Client: The target is a PRD domain-containing protein from Pasteurellaceae: MDIQSHLKMLQVRKLIDEQIVEIVFNAQDHLAQHWHVDVNTMQVQTLLVHLANALGRIKRQHCASPLHKDFQIKIQSAVCFPVVSAMHQDILDLIPFPIPDNEQTYFLANYYSLLLDQPDILKKCN

The starting nanobody is: QVQLVESGGGLVQPGGSLRLSCAASGSDIEVASHGWYRQAPGKQRELVAHIAALDLTIYADSVKGRFTISRDNAKNTVYLQMNSLKPEDTAVYYCNEFEWAFLFFPGIFPGGYSSWGQGTQVTVSS

Consultant: None of these binders has been made or assayed, so structures and outcomes alike are predictions.

Client: Numbering each chain sequentially, what does p.Leu56Asp in the binder's CDR2 do?

Consultant: It underperforms the starting design in silico. Leu56 rests against target Met42, whereas the aspartate variant cannot be placed reliably. A charge probably suits that hydrophobic neighbour poorly. The starting design remains the baseline.

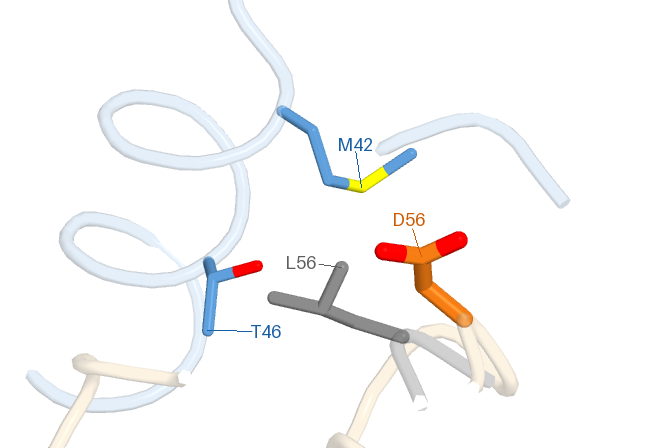
Binder p.Leu56Asp near target Met42 and Thr46, with the old side chain gray, the new one orange and target residues blue. Dashes in these pictures mark polar contacts in a single prediction; a bond that most other predictions lack is treated as absent in the text.

Client: What about p.Val31Leu + p.Phe104Pro, in CDR1 and CDR3?

Consultant: The modelled interface improves, and both substitutions enter the baseline. Val31 touches target Leu10 and makes a backbone hydrogen bond with Asn53; the longer leucine instead reaches Met9, Arg13 and Leu15. Pro104 gives up the phenylalanine's contact with target Ser113. The binder also shifts, bringing its Trp100 against target His50 and Asn53, while its Phe102 takes over from Glu99 in backbone bonding with His50. Neither substitution can be credited alone.

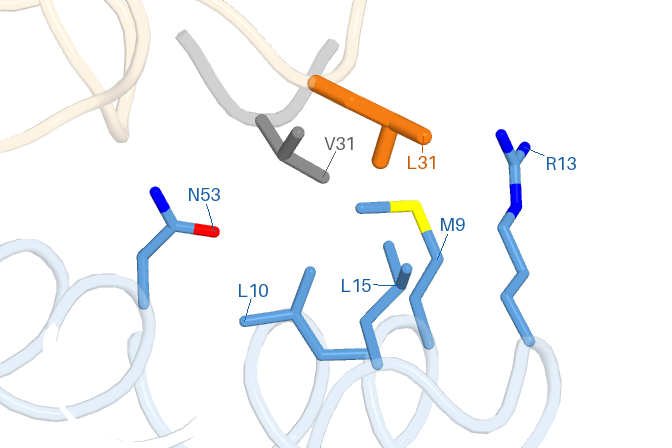
Binder p.Val31Leu among target Met9, Leu10, Arg13, Leu15 and Asn53.

Client: How does p.Leu54Asn + p.Gly107Val fare?

Consultant: It is far inferior by the score, so the baseline stands. Leu54 in CDR2 nestles among target Asp2, His6, Gln45 and Val49, while Gly107 in CDR3 only grazes Phe71 and Lys74. The variant's placement is too uncertain to read contacts from, though losing leucine's nonpolar packing is a plausible cause.

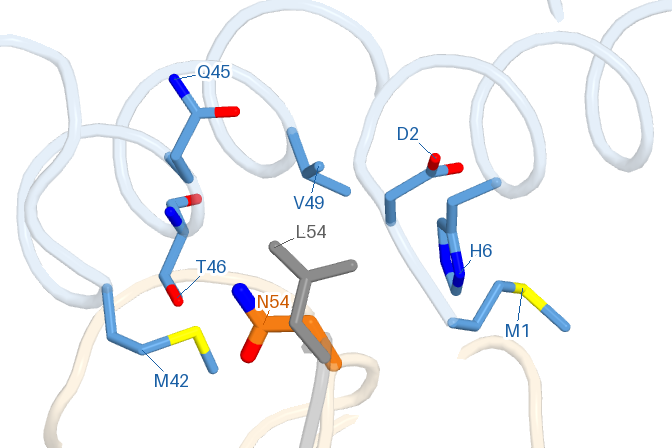
Binder p.Leu54Asn, overlaid on the earlier pose, near target Asp2, His6, Gln45 and Val49.

Client: And p.Ser33Lys + p.Phe105His?

Consultant: The modelled interaction gets weaker, and neither is kept. Ser33 in CDR1 lightly touches target His50, but lysine puts a positive charge near target Arg57. In CDR3, histidine loses Phe105's packing against target Tyr112, Ser113 and Leu116. The binder moves, gaining backbone hydrogen bonds with target Tyr106 but losing the one from its Phe102 to His50. Repulsion and lost packing may both contribute.

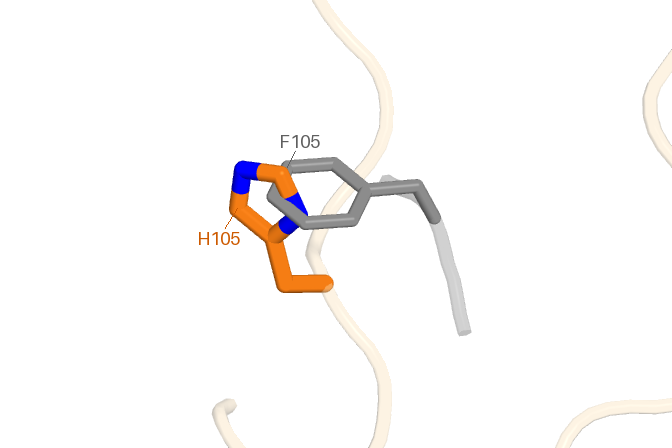
Binder p.Phe105His, with the old binder overlaid on the new pose.

Client: What happens with p.Phe102Arg + p.Tyr113Glu, both in CDR3?

Consultant: The pair is predicted to impair binding and is dropped. Phe102 lies against target Leu67, Tyr106 and Ala109 and bonds with His50, whereas arginine merely brushes Asn110. Tyr113 hydrogen-bonds to target Arg57 and Glu103, whereas glutamate only skims Ser65 and Pro66. Arginine seems ill suited to a largely nonpolar patch, but either substitution could be responsible.

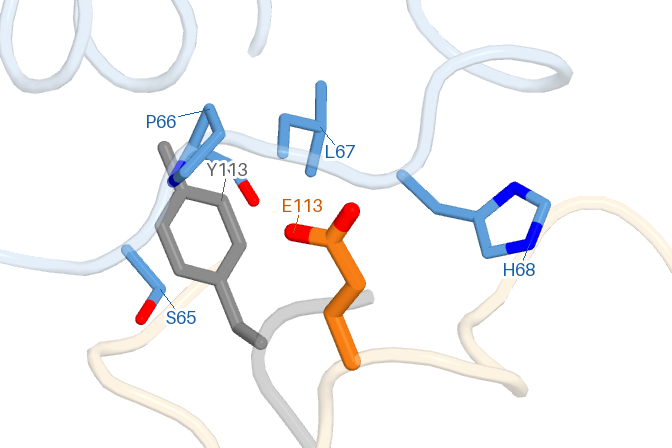
Binder p.Tyr113Glu near target Ser65, Pro66, Leu67 and His68, with the old binder overlaid on the new pose.

Client: What does p.Tyr113Asp do alone?

Consultant: It outperforms the baseline in silico and is carried forward. Aspartate gives up the tyrosine's hydrogen bonds, but sits against target Ala64 and Ser65 and bonds to the Ser65 backbone. Its short side chain may hold the carboxylate at a good distance from that loop. The gain comes despite binder Phe102 leaving target Leu67, and binder Phe105 leaving target Ser113 and Leu116.

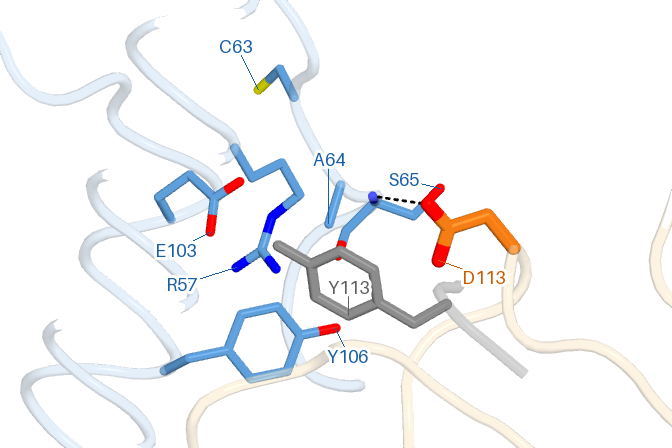
Binder p.Tyr113Asp with target Arg57, Ala64, Ser65 and Glu103.

Client: How about p.Phe109Ile + p.Gly112Pro, also in CDR3?

Consultant: The modelled interface is about as good as before, so the baseline stays. Isoleucine meets target Phe71 just as phenylalanine does, suggesting a ring is dispensable there. Proline settles against target Ser65, which glycine hardly reaches, while binder Leu103 loses contact with target Leu47.

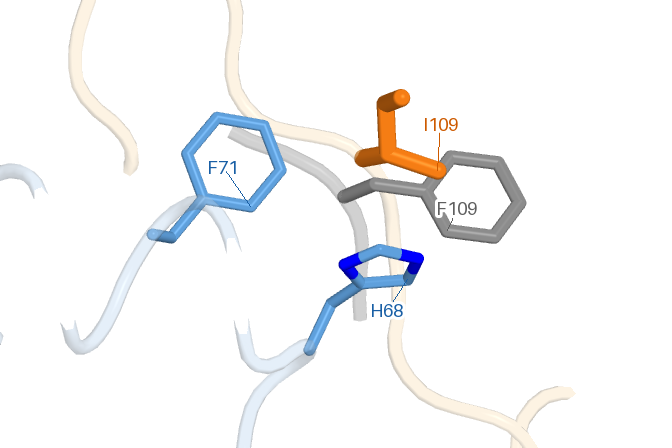
Binder p.Phe109Ile beside target His68 and Phe71.

Client: Back in CDR2, what comes of p.Leu54Phe?

Consultant: The modelled interface deteriorates sharply, and leucine stays. The ring keeps most of leucine's neighbours, losing target Met42 and adding Met1, Ile3 and Thr46. However, backbone hydrogen bonds disappear between binder Phe102 and target His50, and between binder Leu103 and target Asn110. The extra bulk may disturb how CDR3 sits.

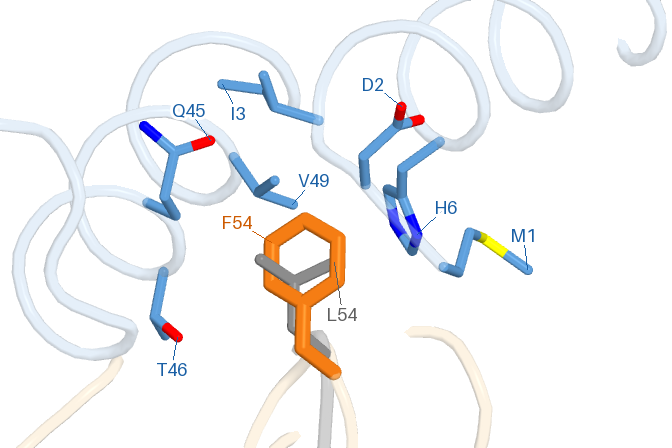
Binder p.Leu54Phe among target Met1, Ile3, His6, Gln45, Thr46 and Val49.

Client: And the combination p.Leu54Phe + p.Gly112Pro?

Consultant: It underperforms heavily in silico and is set aside. Proline again meets target Ser65, and the ring reaches target Met1 and Thr46 while leaving Asp2 and His6. Binder Ala53 and Leu56 come away from target Val49 and Thr46 respectively, and Phe102 again loses its His50 bond. Together with the single substitution, this suggests phenylalanine fits poorly at 54.

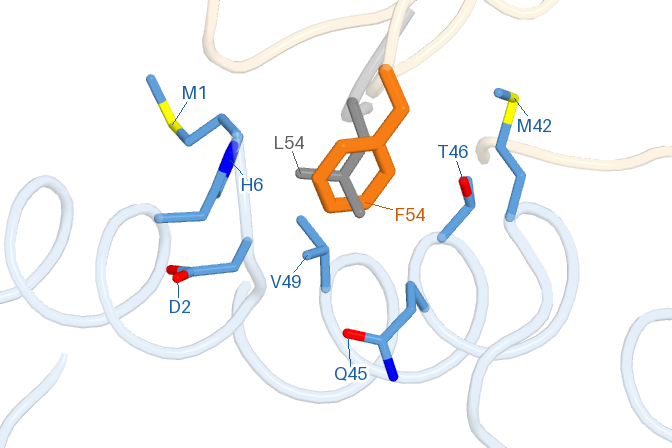
Binder p.Leu54Phe with target Met1, Met42, Gln45, Thr46 and Val49.

Client: What is the effect of p.Ile108Arg in CDR3?

Consultant: It is inferior by the score, so isoleucine remains. Ile108 lies against target Leu67 and Phe71, a hydrophobic surface that probably offers little to a charge, and arginine finds no lasting partner. Binder Phe102 also loses its hold on target His50 and Tyr106.

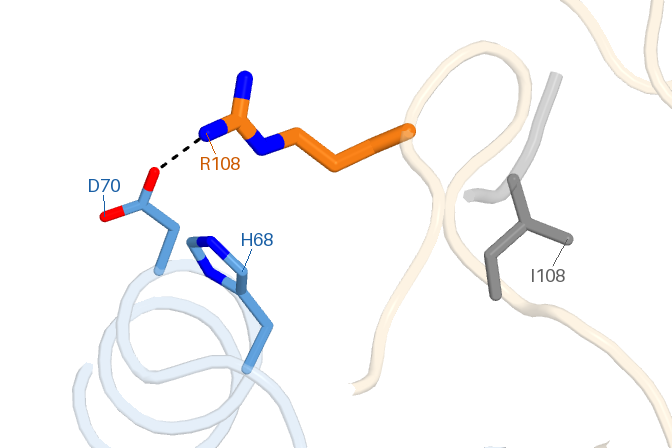
Binder p.Ile108Arg near target His68 and Asp70, with the old binder overlaid on the new pose.

Client: Where does p.Leu56Gly + p.Pro110Leu land?

Consultant: The modelled interaction gets much weaker, and the baseline holds. Leu56 covers target Met42, Gln43 and Thr46, while glycine, lacking a side chain, scarcely reaches Met42. In CDR3, Leu110 finds target Phe71 where proline has no stable contact, but the pose shifts and binder Ala53 detaches from target Thr46 and Val49. The new packing apparently cannot offset a loosened CDR2.

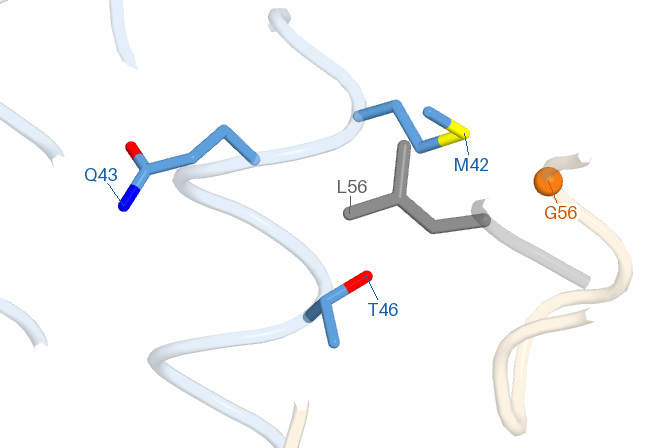
Binder p.Leu56Gly facing target Met42, Gln43 and Thr46.

Client: What about p.Leu56Gly + p.Gly107Thr?

Consultant: This pair is predicted to impair binding severely and is also discarded. Gly56 again only grazes target Met42, and Thr107 loses glycine's faint touch on target Phe71. The binder shifts, and its Phe102 leaves target His50 and Tyr106. Glycine at 56 is not isolated in either pair, but both results, like that for aspartate, fit a need for leucine's packing.

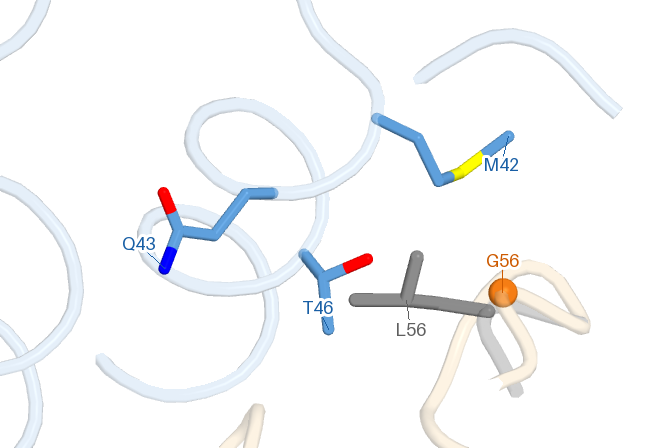
Binder p.Leu56Gly beside target Met42, Gln43 and Thr46.

Client: How does p.Trp100Tyr + p.Gly112Pro in CDR3 compare?

Consultant: It is far superior by the score and becomes the baseline. Trp100 by now only brushes target His50, Ala54 and Arg57, whereas tyrosine fits against His50 and Asn53 and makes a backbone hydrogen bond with Arg57. Pro112 rests on target Ser65 and binder Glu99 gains packing with Arg57, although binder Phe105 and Phe109 leave target Tyr112 and Phe71 respectively. Since proline brings no evident gain in its other pairings, the smaller ring is the likelier cause, but no variant isolates it.

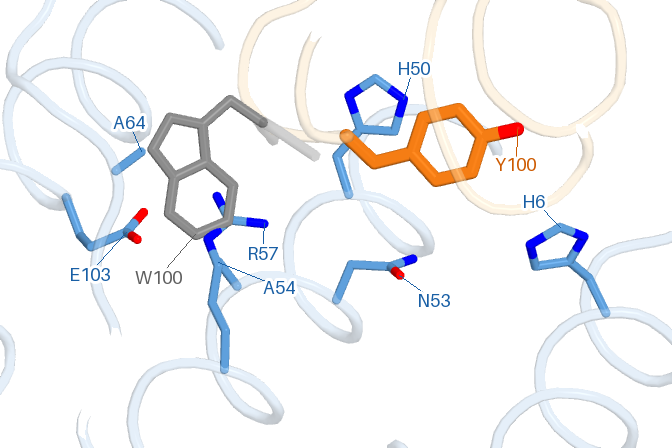
Binder p.Trp100Tyr among target His50, Asn53, Ala54 and Arg57.

Client: What does p.Asp55Asn + p.Phe105Ile give?

Consultant: The modelled interface deteriorates, so neither is adopted. In CDR2, asparagine loses Asp55's marginal contact with target Met42. Phe105 now leans on target Phe71, while isoleucine meets Tyr112 instead. Binder Ala53 loses its backbone bond with target His50, and binder Glu99 and Leu103 lose packing with target Arg57 and Asn110. The contacts do not reveal which substitution drives this.

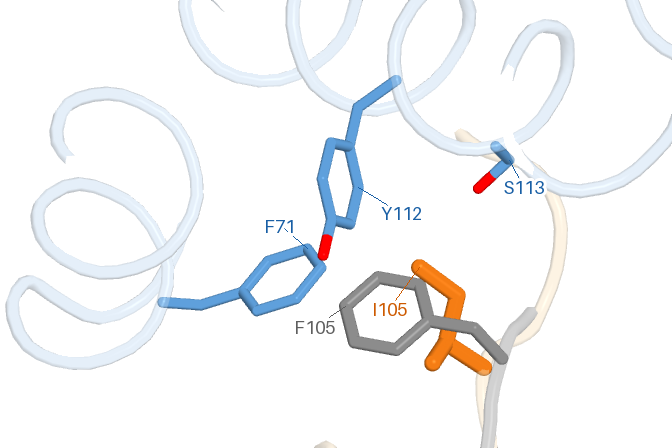
Binder p.Phe105Ile near target Phe71, Tyr112 and Ser113.

Client: And p.Leu103Phe in CDR3?

Consultant: It underperforms by a wide margin in silico, and leucine is retained. Leu103 tucks among the target's helical residues Gln43, Thr46, Leu47, Asn110 and Ser113. Phenylalanine keeps only the backbone hydrogen bond with Asn110, probably because its rigid ring cannot fit the same space. New contacts from binder Phe105 and Phe109 do not compensate.

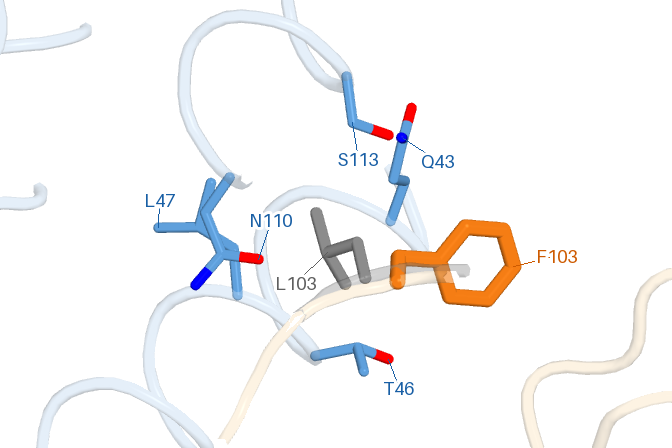
Binder p.Leu103Phe with target Gln43, Thr46, Leu47, Asn110 and Ser113.

Client: Which design is best overall?

Consultant: The one carrying p.Val31Leu + p.Trp100Tyr + p.Phe104Pro + p.Gly112Pro + p.Tyr113Asp. It far outperforms the start in silico, and its interface is predicted with confidence. Its sequence is: QVQLVESGGGLVQPGGSLRLSCAASGSDIELASHGWYRQAPGKQRELVAHIAALDLTIYADSVKGRFTISRDNAKNTVYLQMNSLKPEDTAVYYCNEFEYAFLPFPGIFPGPDSSWGQGTQVTVSS

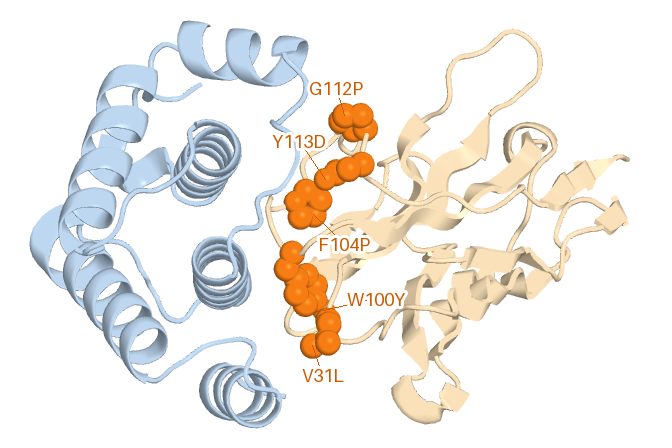
The final complex, with the target pale blue, the binder pale orange and side chains that differ from the start as orange spheres.

Client: So what does this target want from a binder?

Consultant: The predictions favor leucine at binder positions 54, 56 and 103, fitted around the target's helical stretch from Met42 to Val49. Shape appears to matter as much as hydrophobicity, since phenylalanine alone at 54 or 103 greatly weakens the modelled interaction.

In CDR3, they favor Tyr100 against target His50 and Asn53, Phe102 against target Tyr106, and hydrophobic Phe105 and Ile108 beside target Phe71. Backbone hydrogen bonds with target His50 and Asn110 seem worth preserving. A short acceptor, Asp113, suits the target's Ser65 loop, with Pro112 accommodated alongside.

The best model also pairs binder Asp28 and Glu30 with target Arg13, and binder Glu99 with target Arg57, though no variant alters those acids. Binder Leu31 adds packing on target Arg13 and Leu15.

The predictions argue against aspartate at 56 and arginine at 108. Less certainly, because the evidence comes from paired substitutions, they also disfavor a polar residue at 54, glycine at 56, arginine at 102 and a positive charge near target Arg57.